Mutating a minibinder against a bacterial FMN-binding protein

The target is a bacterial FMN-binding protein: MLDKKLLEVLTSPPDAAVAIVTQGKDGPHVVNSWNSYAQITEDDKILFPAGRMNETEQNIRANNRVKMTICNREVQGISYKGTGFLVIGTAEFAAKGPDYDTVKAKFPWARAALAIKVESAEQTL

The starting minibinder is: MTEAEKIRRFIREHQGDLNAALGGLDPSEAFDPDDVDPDEDQLRELISWFRRQKGWTDAQVEAYWAQ

Co-folded model of the target and the binder:
Amino acid sequence: MLDKKLLEVLTSPPDAAVAIVTQGKDGPHVVNSWNSYAQITEDDKILFPAGRMNETEQNIRANNRVKMTICNREVQGISYKGTGFLVIGTAEFAAKGPDYDTVKAKFPWARAALAIKVESAEQTL
Amino acid sequence: MTEAEKIRRFIREHQGDLNAALGGLDPSEAFDPDDVDPDEDQLRELISWFRRQKGWTDAQVEAYWAQ
């Protein structure tokens, strides 16, 4: 079951960039998405629509470990308003199946779902 | 104007907004209307979605592609 504060950060306005980091051949590769694009599955995955993400896909095929960061300035943190998370997990790039169908329904331009299975989530402020 | 010409013009005129909508901080993931062999079906869907986010109705989107 995902951390309730993480869910609050991912599902609350305002929109904020999500940074998604994969391991490339020449070091880390970073792409963005938006927290408003995130969808949470019943089996506790975080889905993002992939429009391009070609190198991200190649990296995940070689090493499926990903790191993700997200902050929300309006969600109450440990001491102050504003909080964020470092999420570590494993990712799959789904071009068919239920995760793909979920993403495609909301984002018709998506070529795949980037599905992140959360292994750890650490609140960072 | 053909569908392909509409797509390339839209990318040229709105490249920054389109790349931001996809979260494209990495230039290798960005659309470039001159250097890209685009998936026209995907881009038609992206442009249509983008227009709807700006308040266009389904009828307006349909009319745009029919011109």

All structures and binding outcomes here come from computed predictions, and none from measurement.

The first candidate, E29D+A30E+V36Y, is predicted to bind worse than the parent, meaning the best design so far. In the parent, binder E29 hydrogen bonds to the backbone of target M53, N54 and E55, while A30 grazes target R52 and V36 has no lasting contact. The candidate cannot be placed reliably on the target. Aspartate may be too short to reach that backbone, although the other mutations could also be responsible.

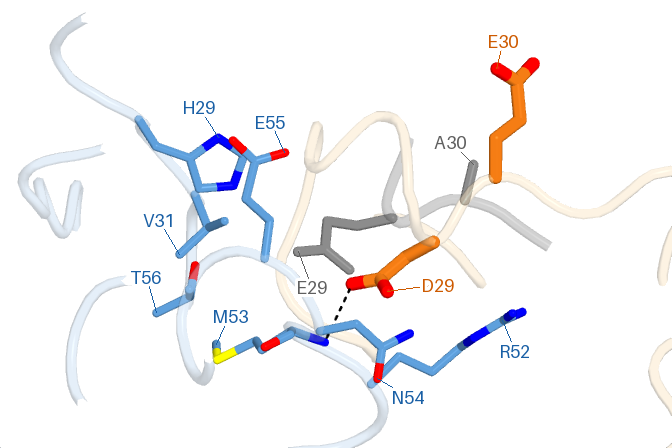
E29D and A30E near target R52, M53, N54 and E55, with old side chains gray, new ones orange and target residues blue. Dashes in these pictures mark polar contacts in a single prediction; the text follows the consensus of the predictions, so the two can differ.

With L25V, predicted binding is essentially unchanged, and the parent stays. Binder L25 lies in a loop against target N32, and valine touches both N32 and the neighboring V31. Either aliphatic side chain seems adequate here.

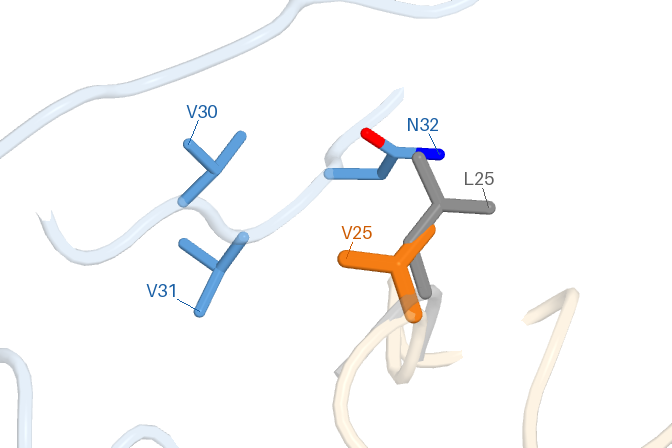
L25V beside target V30, V31 and N32.

P38G has a positive predicted effect and becomes part of the parent. Neither proline nor glycine at this loop position keeps contact with the target, so contacts do not explain the gain. Glycine allows backbone angles that proline forbids, which might help the loop settle.

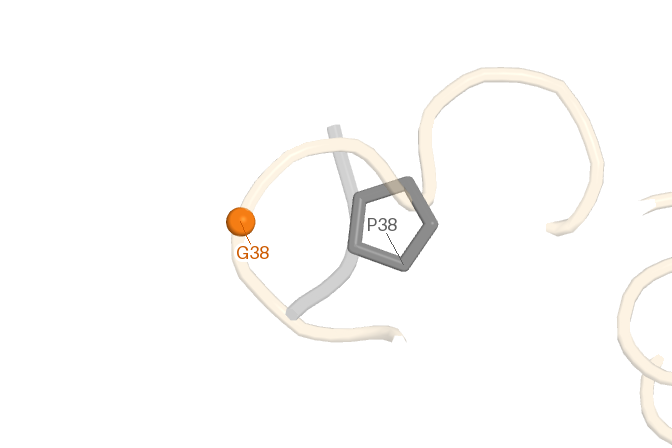
P38G, with the old binder laid onto the new pose and no target residue close enough to draw.

L22F+D39A+L46E is predicted to bind far worse. Binder L22 in helix 1 and L46 in helix 2 both rest against target W109, while D39 only brushes target R52. No dependable complex emerges for the candidate. A carboxylate beside the tryptophan ring is plausibly costly, and phenylalanine may crowd the site, but these effects cannot be separated.

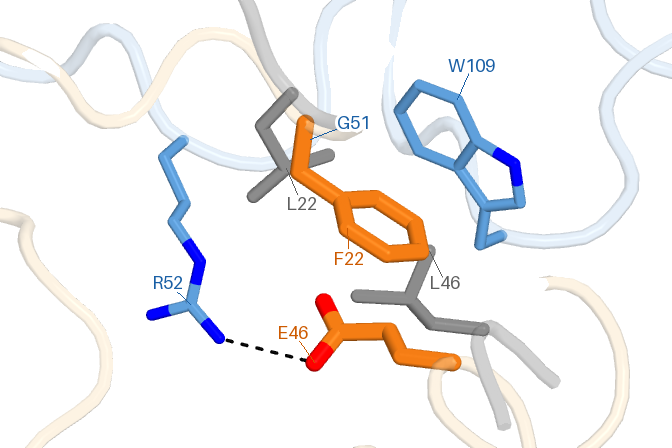
L22F and L46E around target G51, R52 and W109.

For I11M+L22M+E45A+A63R the predicted effect is positive, and all four mutations are carried forward. Where binder L22 touched only target W109, the flexible M22 also reaches G51 and R52. Binder A45 keeps the contacts of E45 with target P108 and W109 while removing a charge from that nonpolar surface, and binder W49 gains contact with P108. Binder positions 11 and 63 do not engage the target. M22 and A45 are thus plausible contributors, though neither is tested alone.

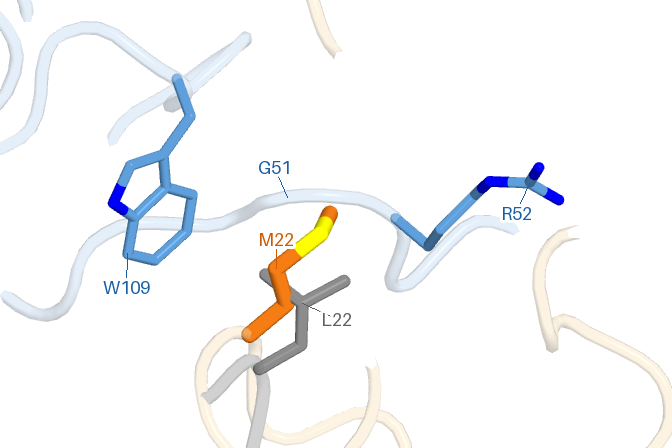
L22M with target G51, R52 and W109.

K6A is predicted to bind worse, so the parent keeps its lysine. This helix 1 position has no persistent contact with the target before or after the mutation, and the contacts leave the loss unexplained.

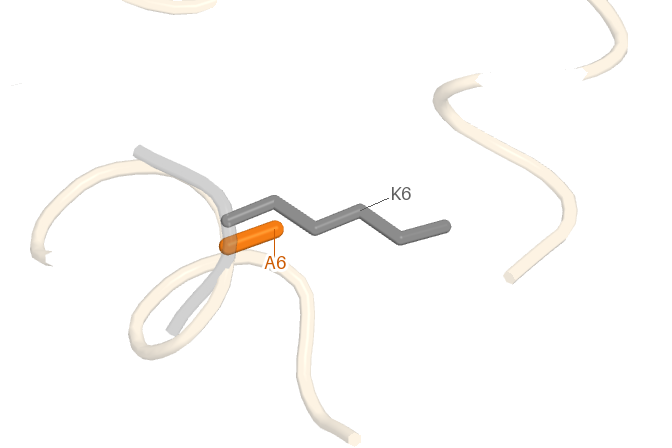
K6A, with no target residue near enough to be shown.

The predicted effect of G16A+Q42M+R63A is negative. Of these binder positions only 42, in helix 2, meets the target. Glutamine there hydrogen bonds to the backbone of target G51 and W109. Methionine lies against the same residues but has no amide to bond with them. That loss is the likeliest cause, and a hydrogen bond gained between binder D26 and target H29 does not rescue the candidate.

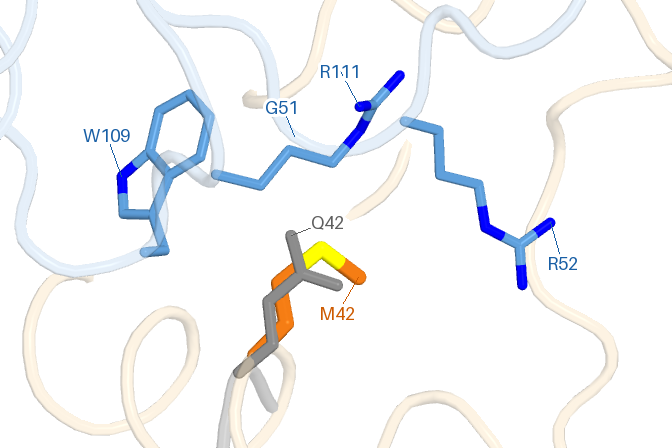
Q42M among target G51, R52, W109 and R111.

Q42F+A45F+L46V is predicted to bind much worse. All three positions are on helix 2 and contact target W109 in the parent, and the candidate has no trustworthy placement. Phenylalanine cannot make the side-chain hydrogen bonds of Q42, and two added rings beside a shortened residue 46 probably spoil the fit around the tryptophan.

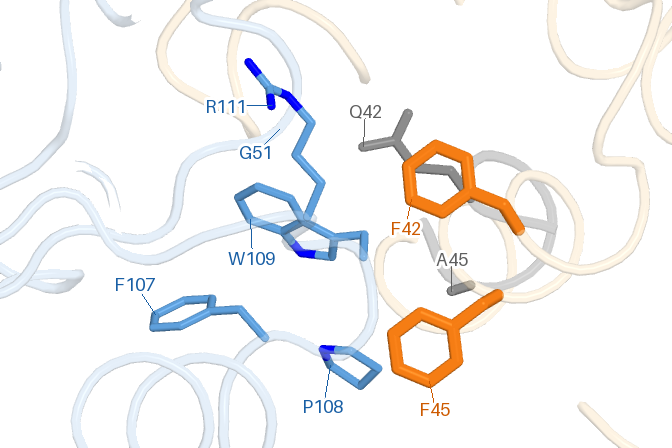
Q42F and A45F near target G51, P108 and W109, with the candidate laid onto the parent's pose.

A20L+E29H+Q42H has a strongly negative predicted effect. In the parent, binder A20 bonds through its backbone to target W34, while E29 and Q42 bond to the target's backbone. The candidate's position is too uncertain to read contacts from. Histidine can form hydrogen bonds, but its ring may not put donors and acceptors where glutamate and glutamine do.

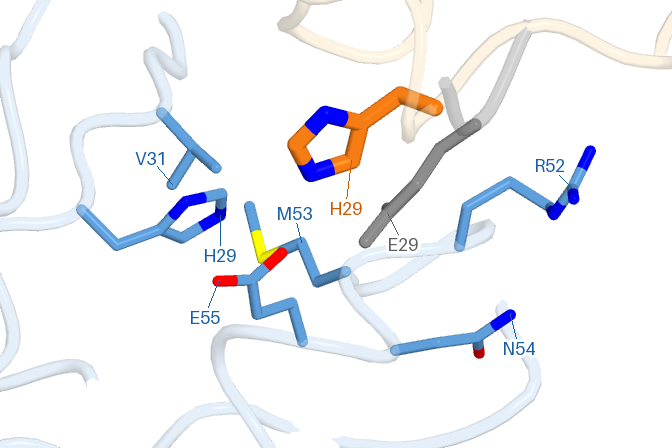
E29H beside target H29, R52, M53, N54 and E55.

M22L+D26S+F31N+A45G is predicted to bind far worse, and it yields no reliable complex. In the parent, binder M22 and F31 lie against target R52, D26 against target H29, and A45 against target P108 and W109. Leucine at 22 supported an interface in the starting design, so suspicion falls more on the others or on the combination. F31N removes an aromatic surface, and glycine tends to destabilize a helix.

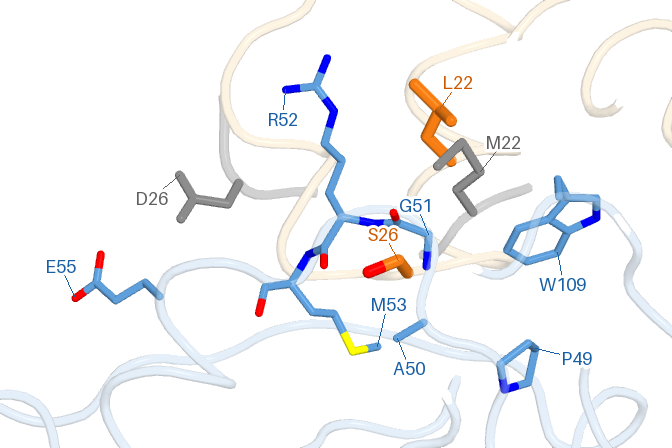
M22L and D26S near target G51, R52, E55 and W109, with the candidate superimposed on the parent's pose.

On its own, L46V has a negative predicted effect. Valine still touches target W109, but binder A45 loses contact with target P108, and the backbone hydrogen bond between binder G23 and target N32 disappears. The shorter, beta-branched valine suits a helix less well than leucine and may shift how the binder sits.

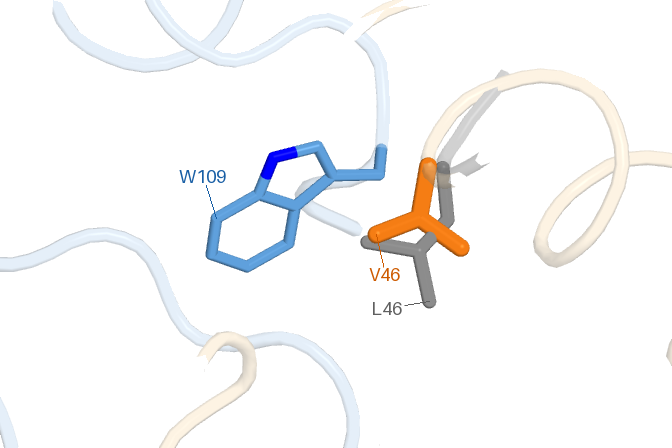
L46V next to target W109.

Q42I is predicted to bind far worse. Isoleucine touches target G51 and W109, but the hydrogen bonds to their backbone are gone, and binder A45 loses target P108. This single mutation isolates position 42. Together with the methionine candidate, it suggests that filling the space is insufficient, because the target's backbone groups need a polar partner.

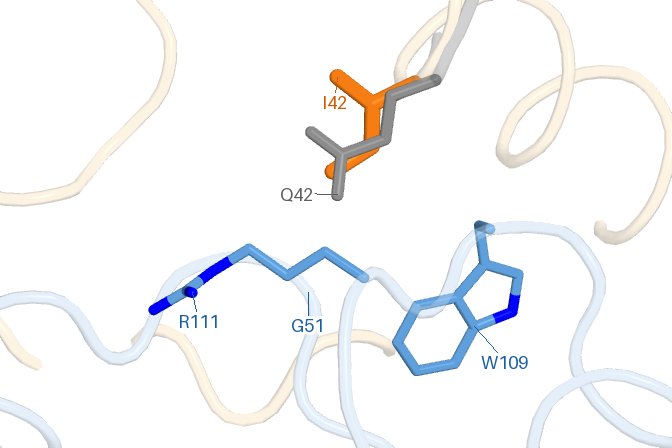
Q42I with target G51, W109 and R111.

For M22Y+G23T+L25Q, the predicted effect is large and negative. Binder Y22 keeps the partners of methionine, and Q25 adds a hydrogen bond to target N32. Binder T23 only skims target R52 and M53, and the backbone bond to N32 passes from binder G23 to G24. Binder D26 also gains contacts with target H29 and V31. These contacts do not readily explain so large a loss, though a bulky tyrosine or the replacement of a loop glycine could introduce strain.

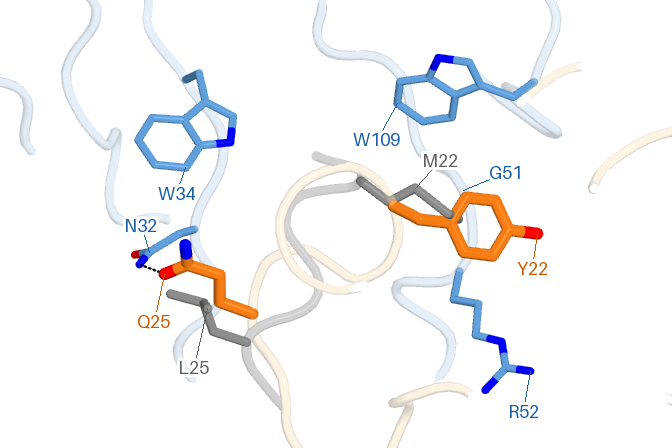
M22Y and L25Q among target N32, W34, G51, R52 and W109.

A20L+A21T+D26E+D39T is predicted to bind worse. Binder positions 20 and 21 retain their backbone bonds to target W34 and Y37, and L20 adds packing against W34. Binder E26 still touches target H29, and position 39 stays out of contact. Binder S28 and E29 gain hydrogen bonds to target E55 and H29 respectively, while G23 loses its bond to target N32. That backbone pairing may matter more than the additions, but no single mutation can be blamed.

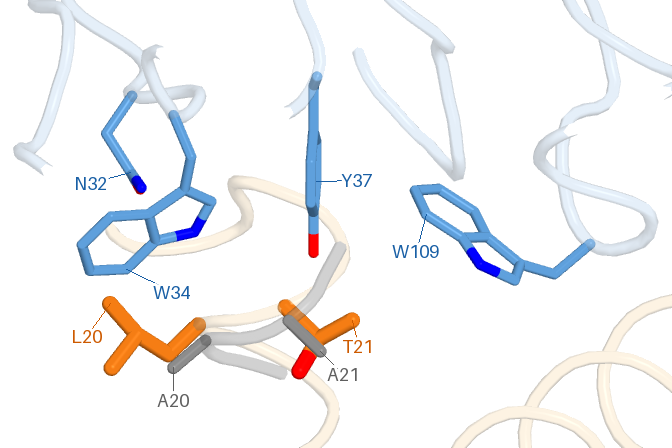
A20L and A21T near target N32, W34, Y37 and W109.

K6A+N19Q+R51M is predicted to bind better and becomes the parent. None of these helical positions holds a contact with the target, yet the binder's loop contacts change. G24 replaces G23 in pairing with target N32, L25 moves from target N32 to R52, D26 bonds to target H29, and E29 loses its bond to the backbone of target M53. The benefit is presumably indirect. Since K6A alone was unfavorable, its companions appear to outweigh or alter its effect.

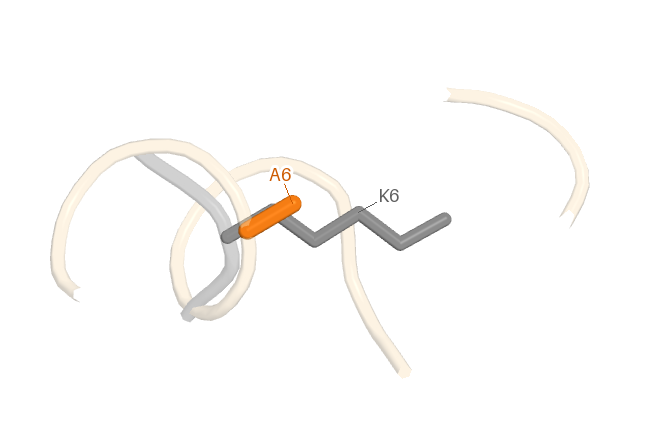
K6A in the triple mutant, with no target residue within drawing distance.

L25P has a negative predicted effect. Binder L25 now lies against target R52, and proline gives up that contact. The pairing with target N32 returns to binder G23, binder E29 trades a bond to target N54 for contacts with M53, and binder Q42 loses its packing against target W109. Valine was tolerated here in an earlier parent, so the problem may be proline's constrained backbone.

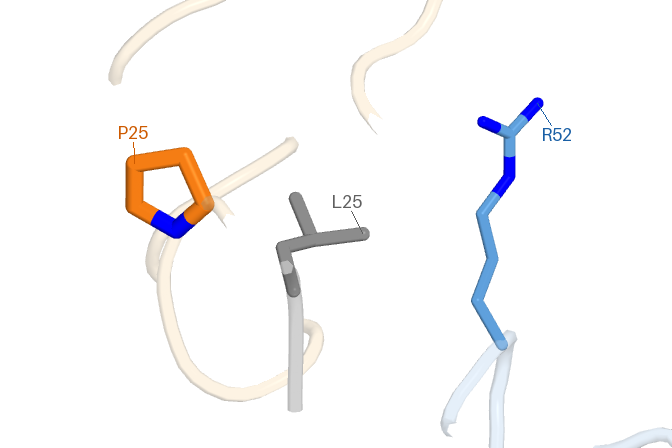
L25P beside target R52.

D41A+Q42E+A45D is predicted to bind much worse. Binder position 41 makes no lasting contact. E42 forms a salt bridge with target R52 in place of the bonds to the backbone of G51 and W109, and binder M22 loses contact with R52. Binder D45 still touches target P108 and W109 but brings a charge to their rings. Glutamate resembles glutamine in shape yet lacks its hydrogen bond donor, and this loss and the charge at 45 are both plausible causes.

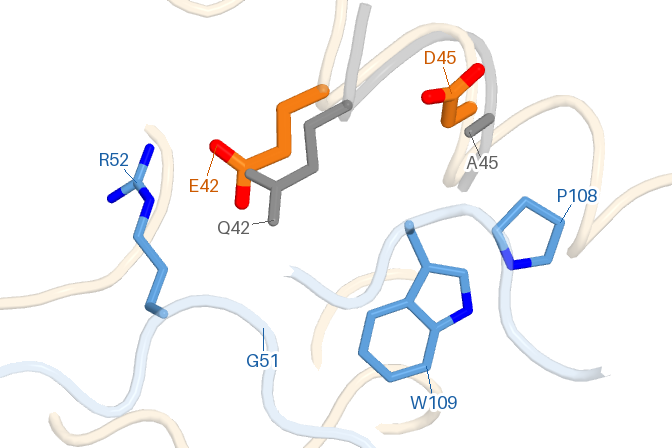
Q42E and A45D with target G51, R52, P108 and W109.

The best design overall carries K6A+I11M+N19Q+L22M+P38G+E45A+R51M+A63R. It is predicted to bind far better than the starting design, and its interface is modelled with confidence.

Its sequence is: MTEAEAIRRFMREHQGDLQAAMGGLDPSEAFDPDDVDGDEDQLRALISWFMRQKGWTDAQVERYWAQ

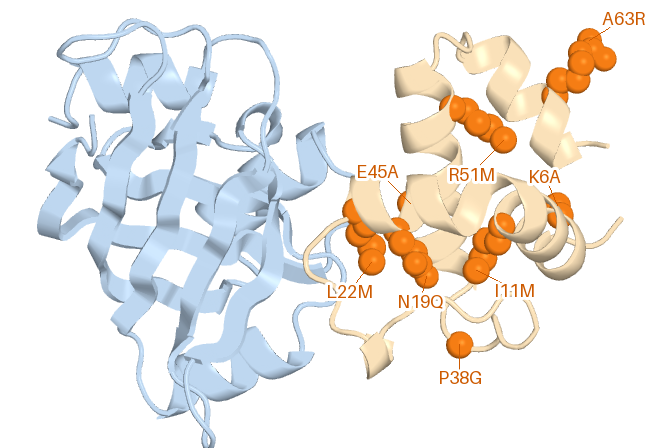
The whole final complex, with the target pale blue, the binder pale orange and side chains that differ from the start as orange spheres.

The predictions favor a binder that surrounds target W109 with well-fitted nonpolar side chains. In the best design these are a flexible methionine at 22, a small alanine at 45, leucine rather than valine at 46, and W49, which also covers target Y37, F107 and P108 but is never mutated. Beside them, glutamine at binder position 42 is the clearest preference, apparently because its amide bonds to the backbone of target G51 and W109. Every candidate that replaces it fares worse.

Along the binder's loop, the predictions favor glycines at 23 and 24 for backbone pairing with target N32, an aliphatic residue at 25, D26 by target H29, and glutamate at 29 to reach the backbone around target N54. Binder F31 packs against target R52, D39 forms a salt bridge with that arginine, and the backbones of binder A20 and A21 hold target W34 and Y37. Most of these preferences rest on modelled contacts and combined mutations, so they are less certain.

The predictions argue against proline at binder position 25, valine at 46 and a nonpolar residue at 42, and more tentatively against aromatic rings at 22 or 45 and acidic residues at 45 or 46. Extra contacts alone do not ensure better predicted binding, and positions outside the interface deserve testing because they can shift it in either direction.